Q: What surface of the target, a C2 domain-containing protein from bony vertebrates, does this minibinder cover?

A: A patch of strands and neighbouring loops, where aromatic side chains lie among charged ones. Every structure and binding change here is a computed prediction, not an observation.

Q: The target sequence is: MLQGSPAAGRIQDQRTEDGDSSASTNSLGSGNADFPPGDPGIYQLDVTLRRGQNLAARDRGGTSDPYVKFKLGGKEVFRSKTIHKNLNPVWEEKACILIDNLREPLYIKVFDYDFGLQDDFIGSAFLDLTSLELNRQTDVTLSLKDPHYPDHDLGSIFLSVLLAPGDQREA

The 63-residue starting binder is: MNFDEIDDSELLEYIEIMFDIYYYAIRQGKSPASVEGYFQLHMDYVREWERRKREKEAARAAQ

Modelled complex:
């Protein structure tokens, strides 16, 4: 646990609109209710980065030039285009990501592009991949947080995701 | 795990989220294998944090 970090409990901010219930003990575990199993194999996550909503402004003009990165275990696996001067950007960009450990959450970071300088951080969120039902396209809304300002609403990111078993076609 | 691309601020976020996922898995009654897997991953991030702390202390002592 981070020492007094206000970001403890960020998993509660993770919501899925079409998430399967966690009452799998009565449903006899068919499908993927207690996933991942002990040996998860390879999966494919198809993500559509749809839009942001009410993103925090980071420049003095009261706007931001937002772009989004996805990271897995520290590795950047996707970067969106920058949308200029827009706190409600629409990206509608797709990524296809190979997942070899479902326990690693997808890390979403949103930045304000600053040409020639370090980009400003707007906020971040995590998507717990084990909360997704396999082979079910799911709309997800993630509230952005900044650990330094945990009580601030920094806006939201809207995703559409599909988690499926991977196929090692080149094996 | 490649920690070279994870800065200190990100590492703290990973430590927190992995603990939250681990704790949530316990509360949901997930299998022992799942719970252990989350805990091991959380500890991987914690051990890296401790390694970085030791390096910073050694660097300050060498100034």
């Amino acid at each position: 646990m981070l020492q007094g970090s206000p970001a403890a409990g960020r998993i509660q901010d993770q919501r899925t609109e079409d998430g399967d219930s966690s009452a799998s003990t009565n449903s006899l575990g068919s499908g993927n209710a207690d996933f991942p199993p002990g040996d998860p194999g390879i999966y494919q996550l198809d993500v559509t980065l749809r839009r942001g909503q009410n993103l925090a402004a980071r420049d003095r003009g009261g706007t931001s030039d937002p772009y989004v990165k996805f990271k897995l275990g520290g590795k950047e696996v996707f970067r969106s285009k920058t949308i200029h001067k827009n706190l409600n950007p629409v990206w509608e960009e797709k990524a296809c990501i190979l997942i070899d450990n479902l326990r690693e959450p997808l890390y979403i970071k949103v930045f304000d592009y600053d040409f020639g300088l370090q980009d400003d951080f707007i906020g971040s969120a995590f998507l717990d991949l084990t909360s997704l039902e396999l082979n079910r396209q799911t709309d997800v809304t993630l509230s952005l947080k900044d650990p330094h300002y945990p009580d601030h609403d920094l806006g939201s990111i809207f995703l559409s995701v599909l988690l499926a078993p991977g196929d090692q076609r080149e094996a | 795990m490649n920690f070279d691309e994870i800065d200190d601020s990100e590492l703290l976020e990973y430590i927190e989220i992995m603990f939250d996922i681990y704790y949530y898995a316990i509360r949901q009654g997930k299998s022992p294998a799942s719970v252990e897997g989350y805990f091991q991953l959380h500890m991987d991030y914690v051990r890296e944090w401790e390694r970085r702390k030791r390096e910073k202390e050694a660097a300050r002592a060498a100034q």

What does the binder swap I17N do to the interaction with the target?

A: It is predicted to loosen it. In the binder's first helix, I17 rests against the target's R10, I11 and F126, while asparagine reaches only F126. A polar amide probably suits this greasy spot poorly. The starting design remains the parent sequence.

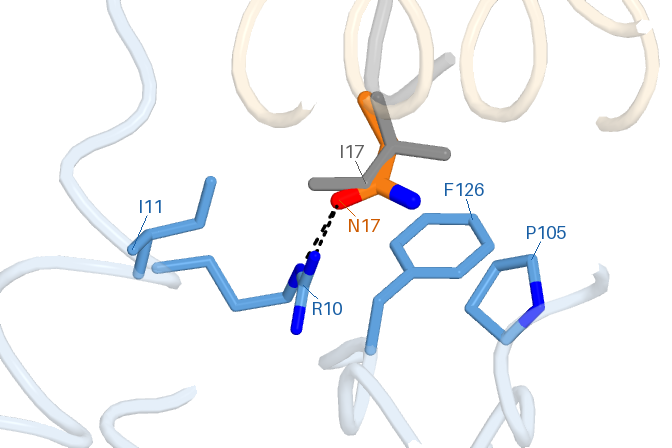
I17N, with the old side chain gray, the new one orange and target R10, I11, P105 and F126 blue. Here and below, any dashes link polar atoms that lie close in one sampled model; some don't hold up in repeat predictions, and the text doesn't count them.

Q: What does E10D+I17L do to the strength of the complex?

A: It weakens it greatly in the prediction, leaving no reliable placement for the binder. E10, also in the first helix, forms salt bridges with target K71 and K109. The shorter aspartate may struggle to reach them, and leucine branches differently from isoleucine, but either swap could be responsible.

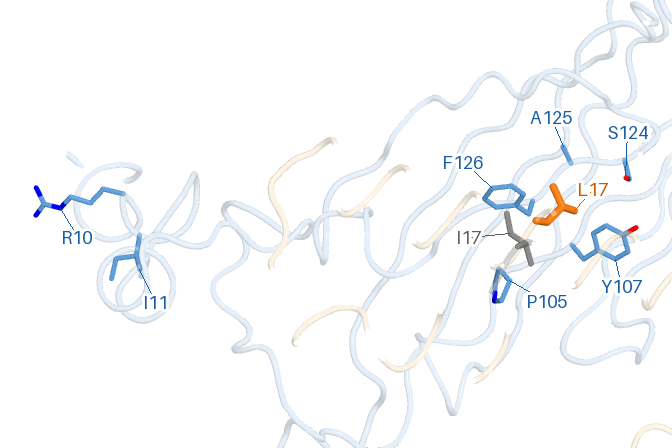
I17L near target R10, I11, P105 and F126.

Q: Is complex formation favoured or disfavoured by N2L+K30E?

A: The model strongly disfavours it, and the binder shifts. Both positions are in loops. Binder residue 2 grazes target G73 before and after, while residue 30 loses its light touch on target D34, F35 and T130. Glutamate may be repelled by D34, though this mutant does not isolate that effect.

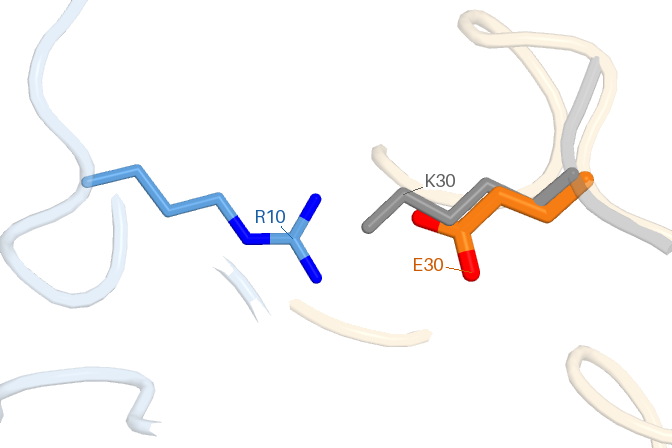
K30E and target R10, with the old binder laid onto the new pose.

Q: What does E10F do to the interaction?

A: It is expected to loosen it severely, and no dependable pose emerges. The binder's glutamate lies against target Y107 and pairs with K71 and K109. Phenylalanine adds bulk and cannot form salt bridges, which suggests the charge matters here.

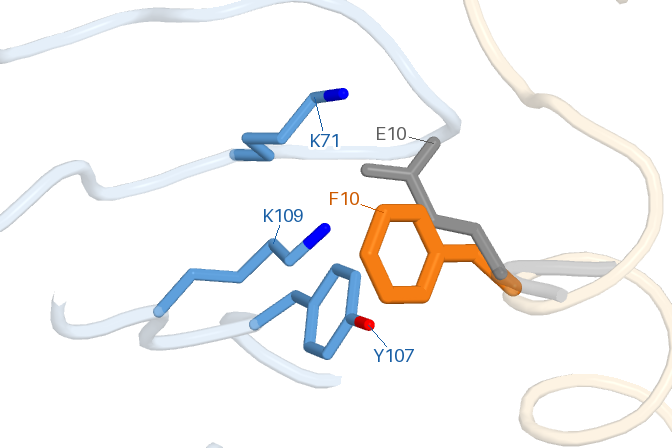
E10F laid onto the parent's pose, near target K71, Y107 and K109.

Q: How does Y14M+S31V affect the strength of the complex?

A: The modelled complex is far weaker, with the binder's position uncertain. Y14, in the first helix, packs against target Y107 and F126 and hydrogen-bonds to the backbone of G74. Methionine has neither ring nor hydroxyl. Binder S31 has no lasting contact, but valine could disturb its loop, so both swaps are suspects.

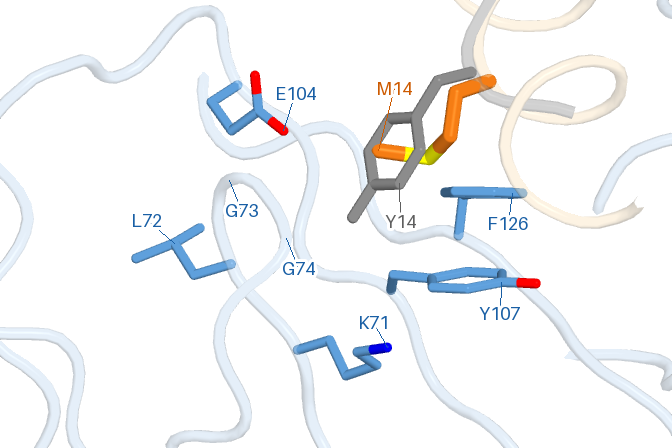
Y14M near target G73, G74, Y107 and F126.

Q: Is complex formation favoured by K30A+Y45V?

A: No, it is predicted to be heavily disfavoured, with no trustworthy pose. Y45, in the binder's second helix, hydrogen-bonds to target E104, which valine's side chain cannot do. Alanine also removes the long side chain brushing target D34, F35 and T130. The two effects cannot be separated.

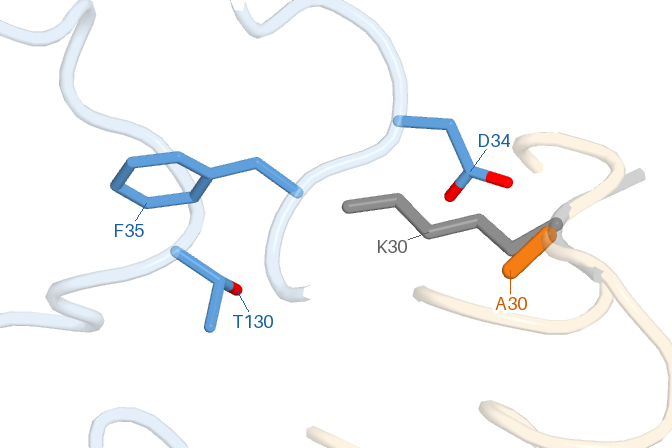
K30A laid onto the parent's pose, near target D34, F35 and T130.

Q: What does M1P+K30R do to the interaction?

A: It tightens it in the model, and this mutant becomes the parent sequence. Arginine settles against target F35, which lysine only brushes, perhaps helped by its broad, flat tip. Proline skims target G73 as well as the E104 that methionine grazes. Hydrogen bonds appear between the backbones of binder N2 and target G73, and between binder S31 and target D34. Changes near both swaps leave the credit open.

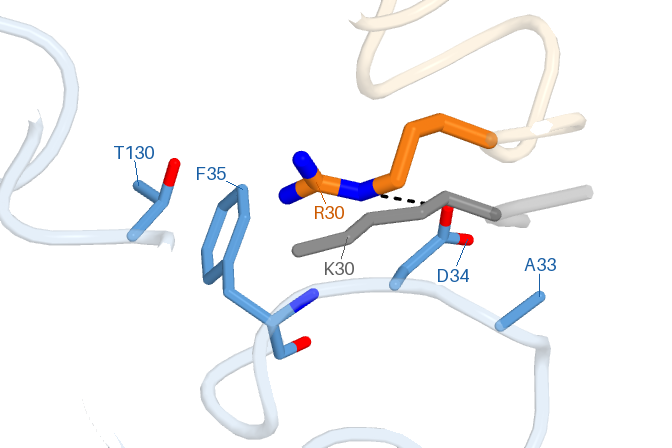
K30R beside target A33, D34, F35 and T130.

Q: What does E13K+Y38W do to the strength of the complex?

A: The prediction is a much weaker complex with no clear pose. In the first helix, E13 hydrogen-bonds to target Y107 and S124 and has a salt bridge with R10. In the second, Y38 lies against target R103 and hydrogen-bonds to T130. Reversing the charge or trading the hydroxyl for a larger ring could each do harm.

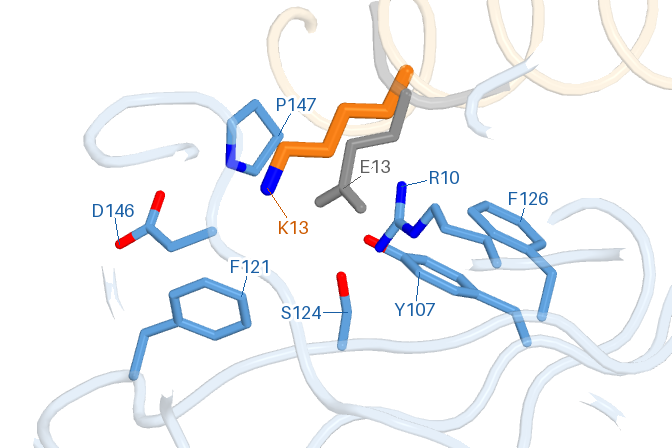
E13K laid onto the parent's pose, near target R10, Y107, S124 and F126.

Q: On this parent sequence, does I17N favour or disfavour complex formation?

A: It sharply disfavours it in the computation, and the binder cannot be placed with confidence. Isoleucine here covers target I11 and F126, and asparagine presumably cannot replace that nonpolar surface.

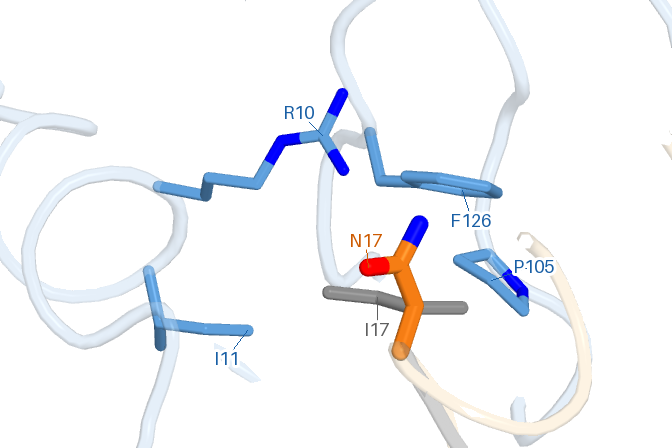
I17N laid onto the parent's pose, near target R10, I11, P105 and F126.

Q: What does R30Y do to the interaction?

A: It is predicted to loosen it greatly, without a reliable pose. The binder's arginine leans on target F35, yet an aromatic ring is no substitute. Flexibility or positive charge near target D34 may be what is missing.

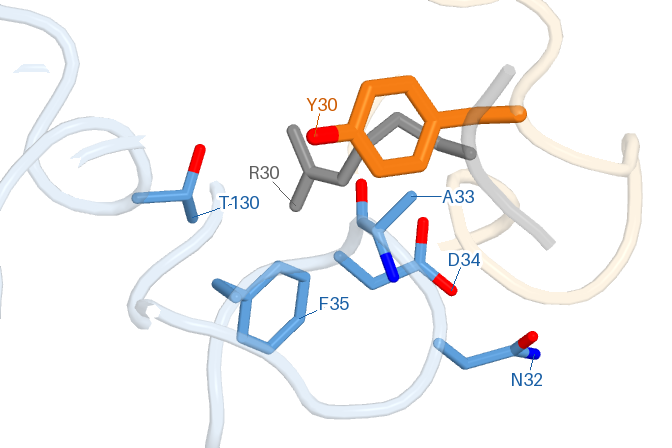
R30Y laid onto the parent's pose, near target D34, F35 and T130.

Q: What does Y14W do to the strength of the complex?

A: It weakens the modelled complex a great deal. Tryptophan keeps target Y107 and F126 and adds G73 and P105, but loses the hydrogen bond to the G74 backbone. Binder I17 also leaves target I11, and binder I21 leaves target D128, so the larger ring may push the helix out of place.

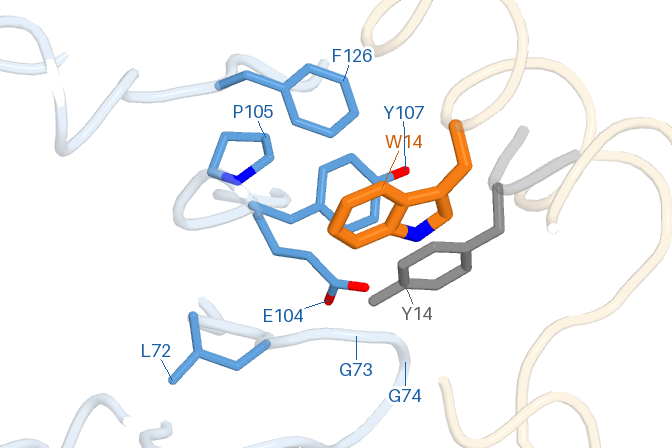
Y14W among target G73, G74, P105, Y107 and F126.

Q: Is complex formation favoured or disfavoured by E16I?

A: The model favours it, so E16I is carried into the parent sequence. In the first helix, E16 has no stable target contact, and isoleucine merely grazes target L2. Further away, binder S31 gains a backbone hydrogen bond with target A33, and binder S34 bonds to the backbones of target A33 and D34, while binder I17 loses target I11. The light local contact hardly explains the gain, which may be indirect.

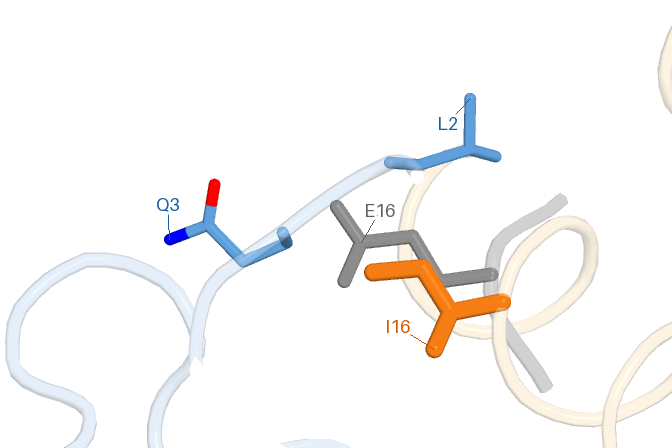
E16I near target L2 and Q3.

Q: What does I16L+Y45W do to the interaction?

A: It is expected to loosen it badly. Leucine skims target P147 instead of L2. Tryptophan lies against target G73, giving up tyrosine's hydrogen bond and packing with E104. Binder E10 and Y14 gain contacts, but binder S34 loses backbone partners at target A33, D34 and P36. Losing E104 is a plausible cause, though leucine may contribute.

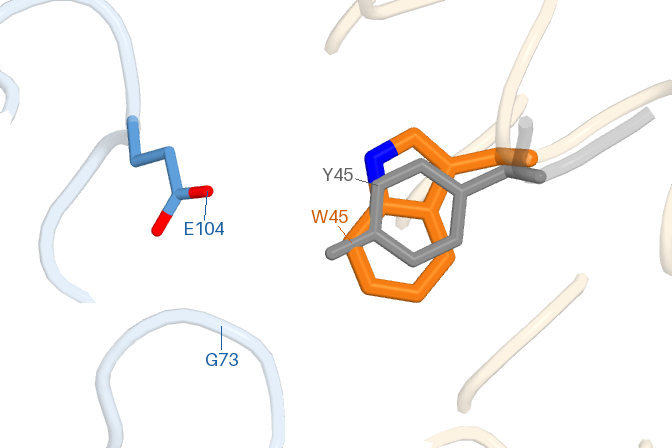
Y45W near target G73 and E104.

Q: With I16 in place, what does I17N do to the strength of the complex?

A: It weakens it, according to the prediction. Isoleucine now packs against target A8 and F126, and asparagine keeps only F126. The binder shifts, and its R30 and S34 lose hydrogen bonds to the target loop spanning A33 to F35. Nonpolar bulk again seems to help seat the helix.

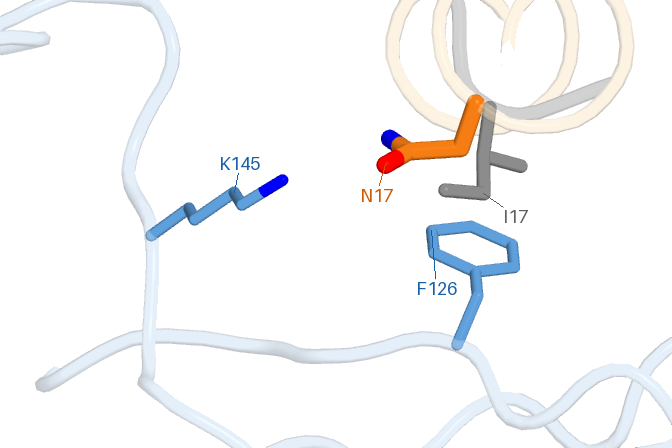
I17N near target F126 and K145, with the old binder laid onto the new pose.

Q: Does S9H favour complex formation?

A: It is predicted to disfavour it. In the first helix, serine grazes target H148, and histidine grazes P147 too. Binder I21 and Y24 gain packing near the target's N-terminus, but binder R30, S31 and S34 lose hydrogen bonds to the target's A33 to F35 loop. Those losses may outweigh the gains, and the local contacts explain little.

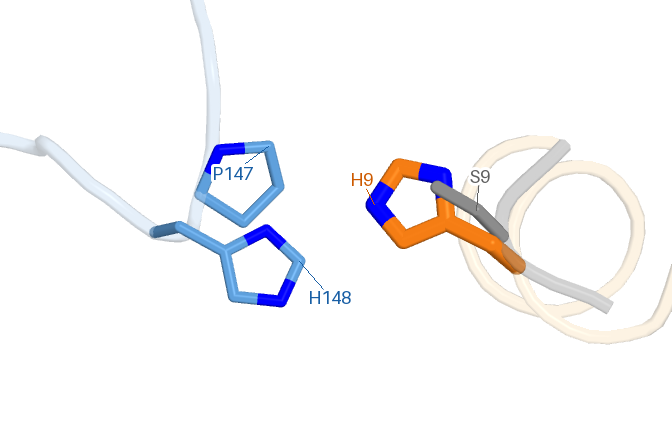
S9H beside target P147 and H148.

Q: What does S9H+E13A do to the interaction?

A: It loosens it in the model. Histidine has no persistent contact. Alanine retains target F126 but loses glutamate's hydrogen bonds to Y107 and S124 and its packing with Y107 and P147. Binder R30, S31 and S34 again lose hydrogen bonds. Since S9H is unfavourable alone, alanine's share is unclear.

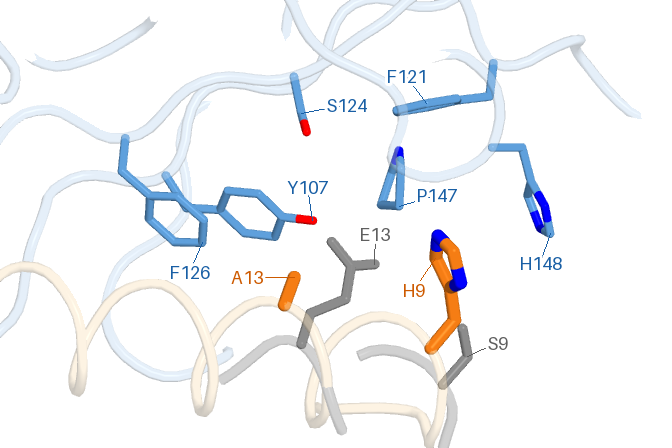
S9H+E13A near target Y107, S124, F126, P147 and H148.

Q: What does E13A+I21M do to the strength of the complex?

A: The computed complex is weaker. Alanine again keeps only target F126, while methionine, further along the helix, preserves isoleucine's packing with target P105 and D128. The pose shifts, binder Y14 gains a hydrogen bond, binder S31 changes partners and binder S34 loses bonds. The missing glutamate is the likelier cause, but it is not isolated.

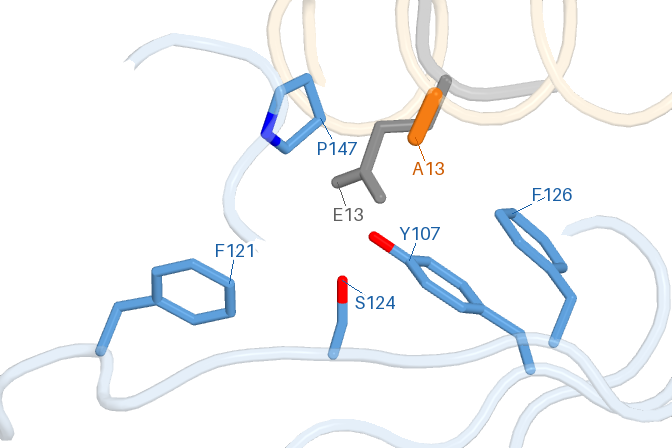
E13A near target Y107, S124, F126 and P147.

Q: On the present parent sequence, is complex formation favoured or disfavoured by Y14W?

A: Strongly disfavoured in the prediction. Tryptophan spreads onto target E104 and P105 but loses tyrosine's backbone hydrogen bond, here to target G73. The binder moves, its D20 meets target I11, and its I21, R30 and S31 lose contacts. Extra packing apparently cannot make up for tyrosine's fit and hydroxyl.

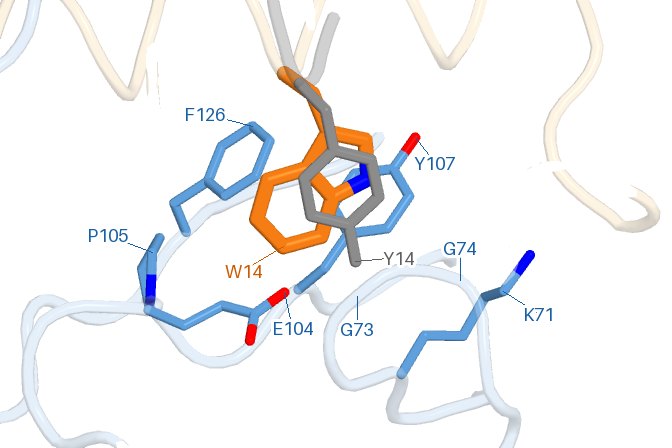
Y14W among target G73, E104, P105, Y107 and F126.

Q: What does I17L+G37Q do to the interaction?

A: It is predicted to loosen it substantially. Leucine keeps target F126 but trades A8 for P105. In the second helix, glutamine hydrogen-bonds to and packs against target R103, which glycine only skims. However, binder Y14 and R30 lose backbone partners, and binder I21 leaves target D128. Either side chain might disturb the fit.

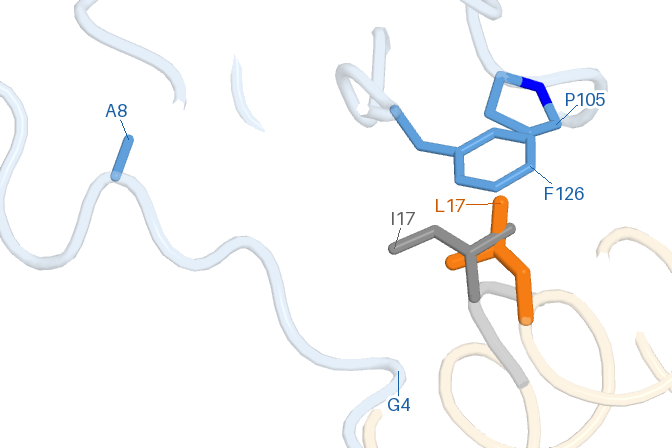
I17L near target G4, A8, P105 and F126.

Q: Which design is best overall?

A: The one carrying M1P+K30R+E16I. It is predicted to bind far better than the starting design, with a confidently modelled interface.

Its sequence is: PNFDEIDDSELLEYIIIMFDIYYYAIRQGRSPASVEGYFQLHMDYVREWERRKREKEAARAAQ

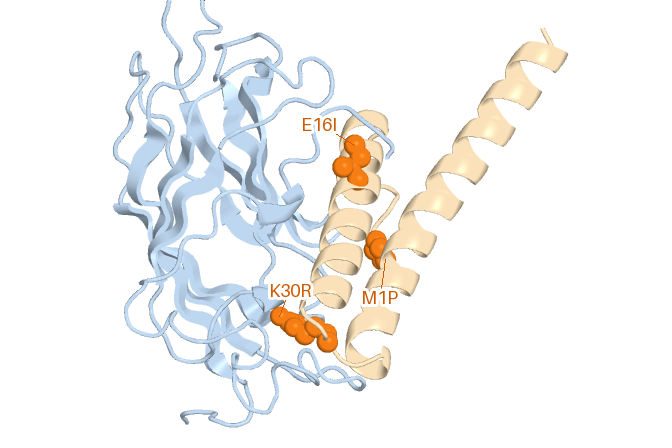
The whole final complex, with the target pale blue, the binder pale orange and the side chains that differ from the start as orange spheres.

Q: What does this target want from a binder?

A: On the first helix, the predictions favour an acidic E10 facing target K71 and K109, and a hydrogen-bonding E13 facing target Y107 and S124. They favour tyrosine at 14, combining aromatic packing with a bond to the target backbone, and nonpolar I17 against target F126. Isoleucine beats glutamate at 16, although it hardly touches the target.

Beyond that helix, they favour arginine at 30, with binder S31 and S34 hydrogen-bonding to the target's A33 to P36 loop. Binder Y38 and Y45 supply hydroxyls to target T130 and E104, though the evidence for those tyrosines, and for E13, comes from paired swaps.

The predictions argue against phenylalanine at 10, tryptophan at 14, asparagine at 17, tyrosine at 30 and histidine at 9. A larger side chain that adds local contacts often comes with lost contacts elsewhere, so the fit of the whole interface matters.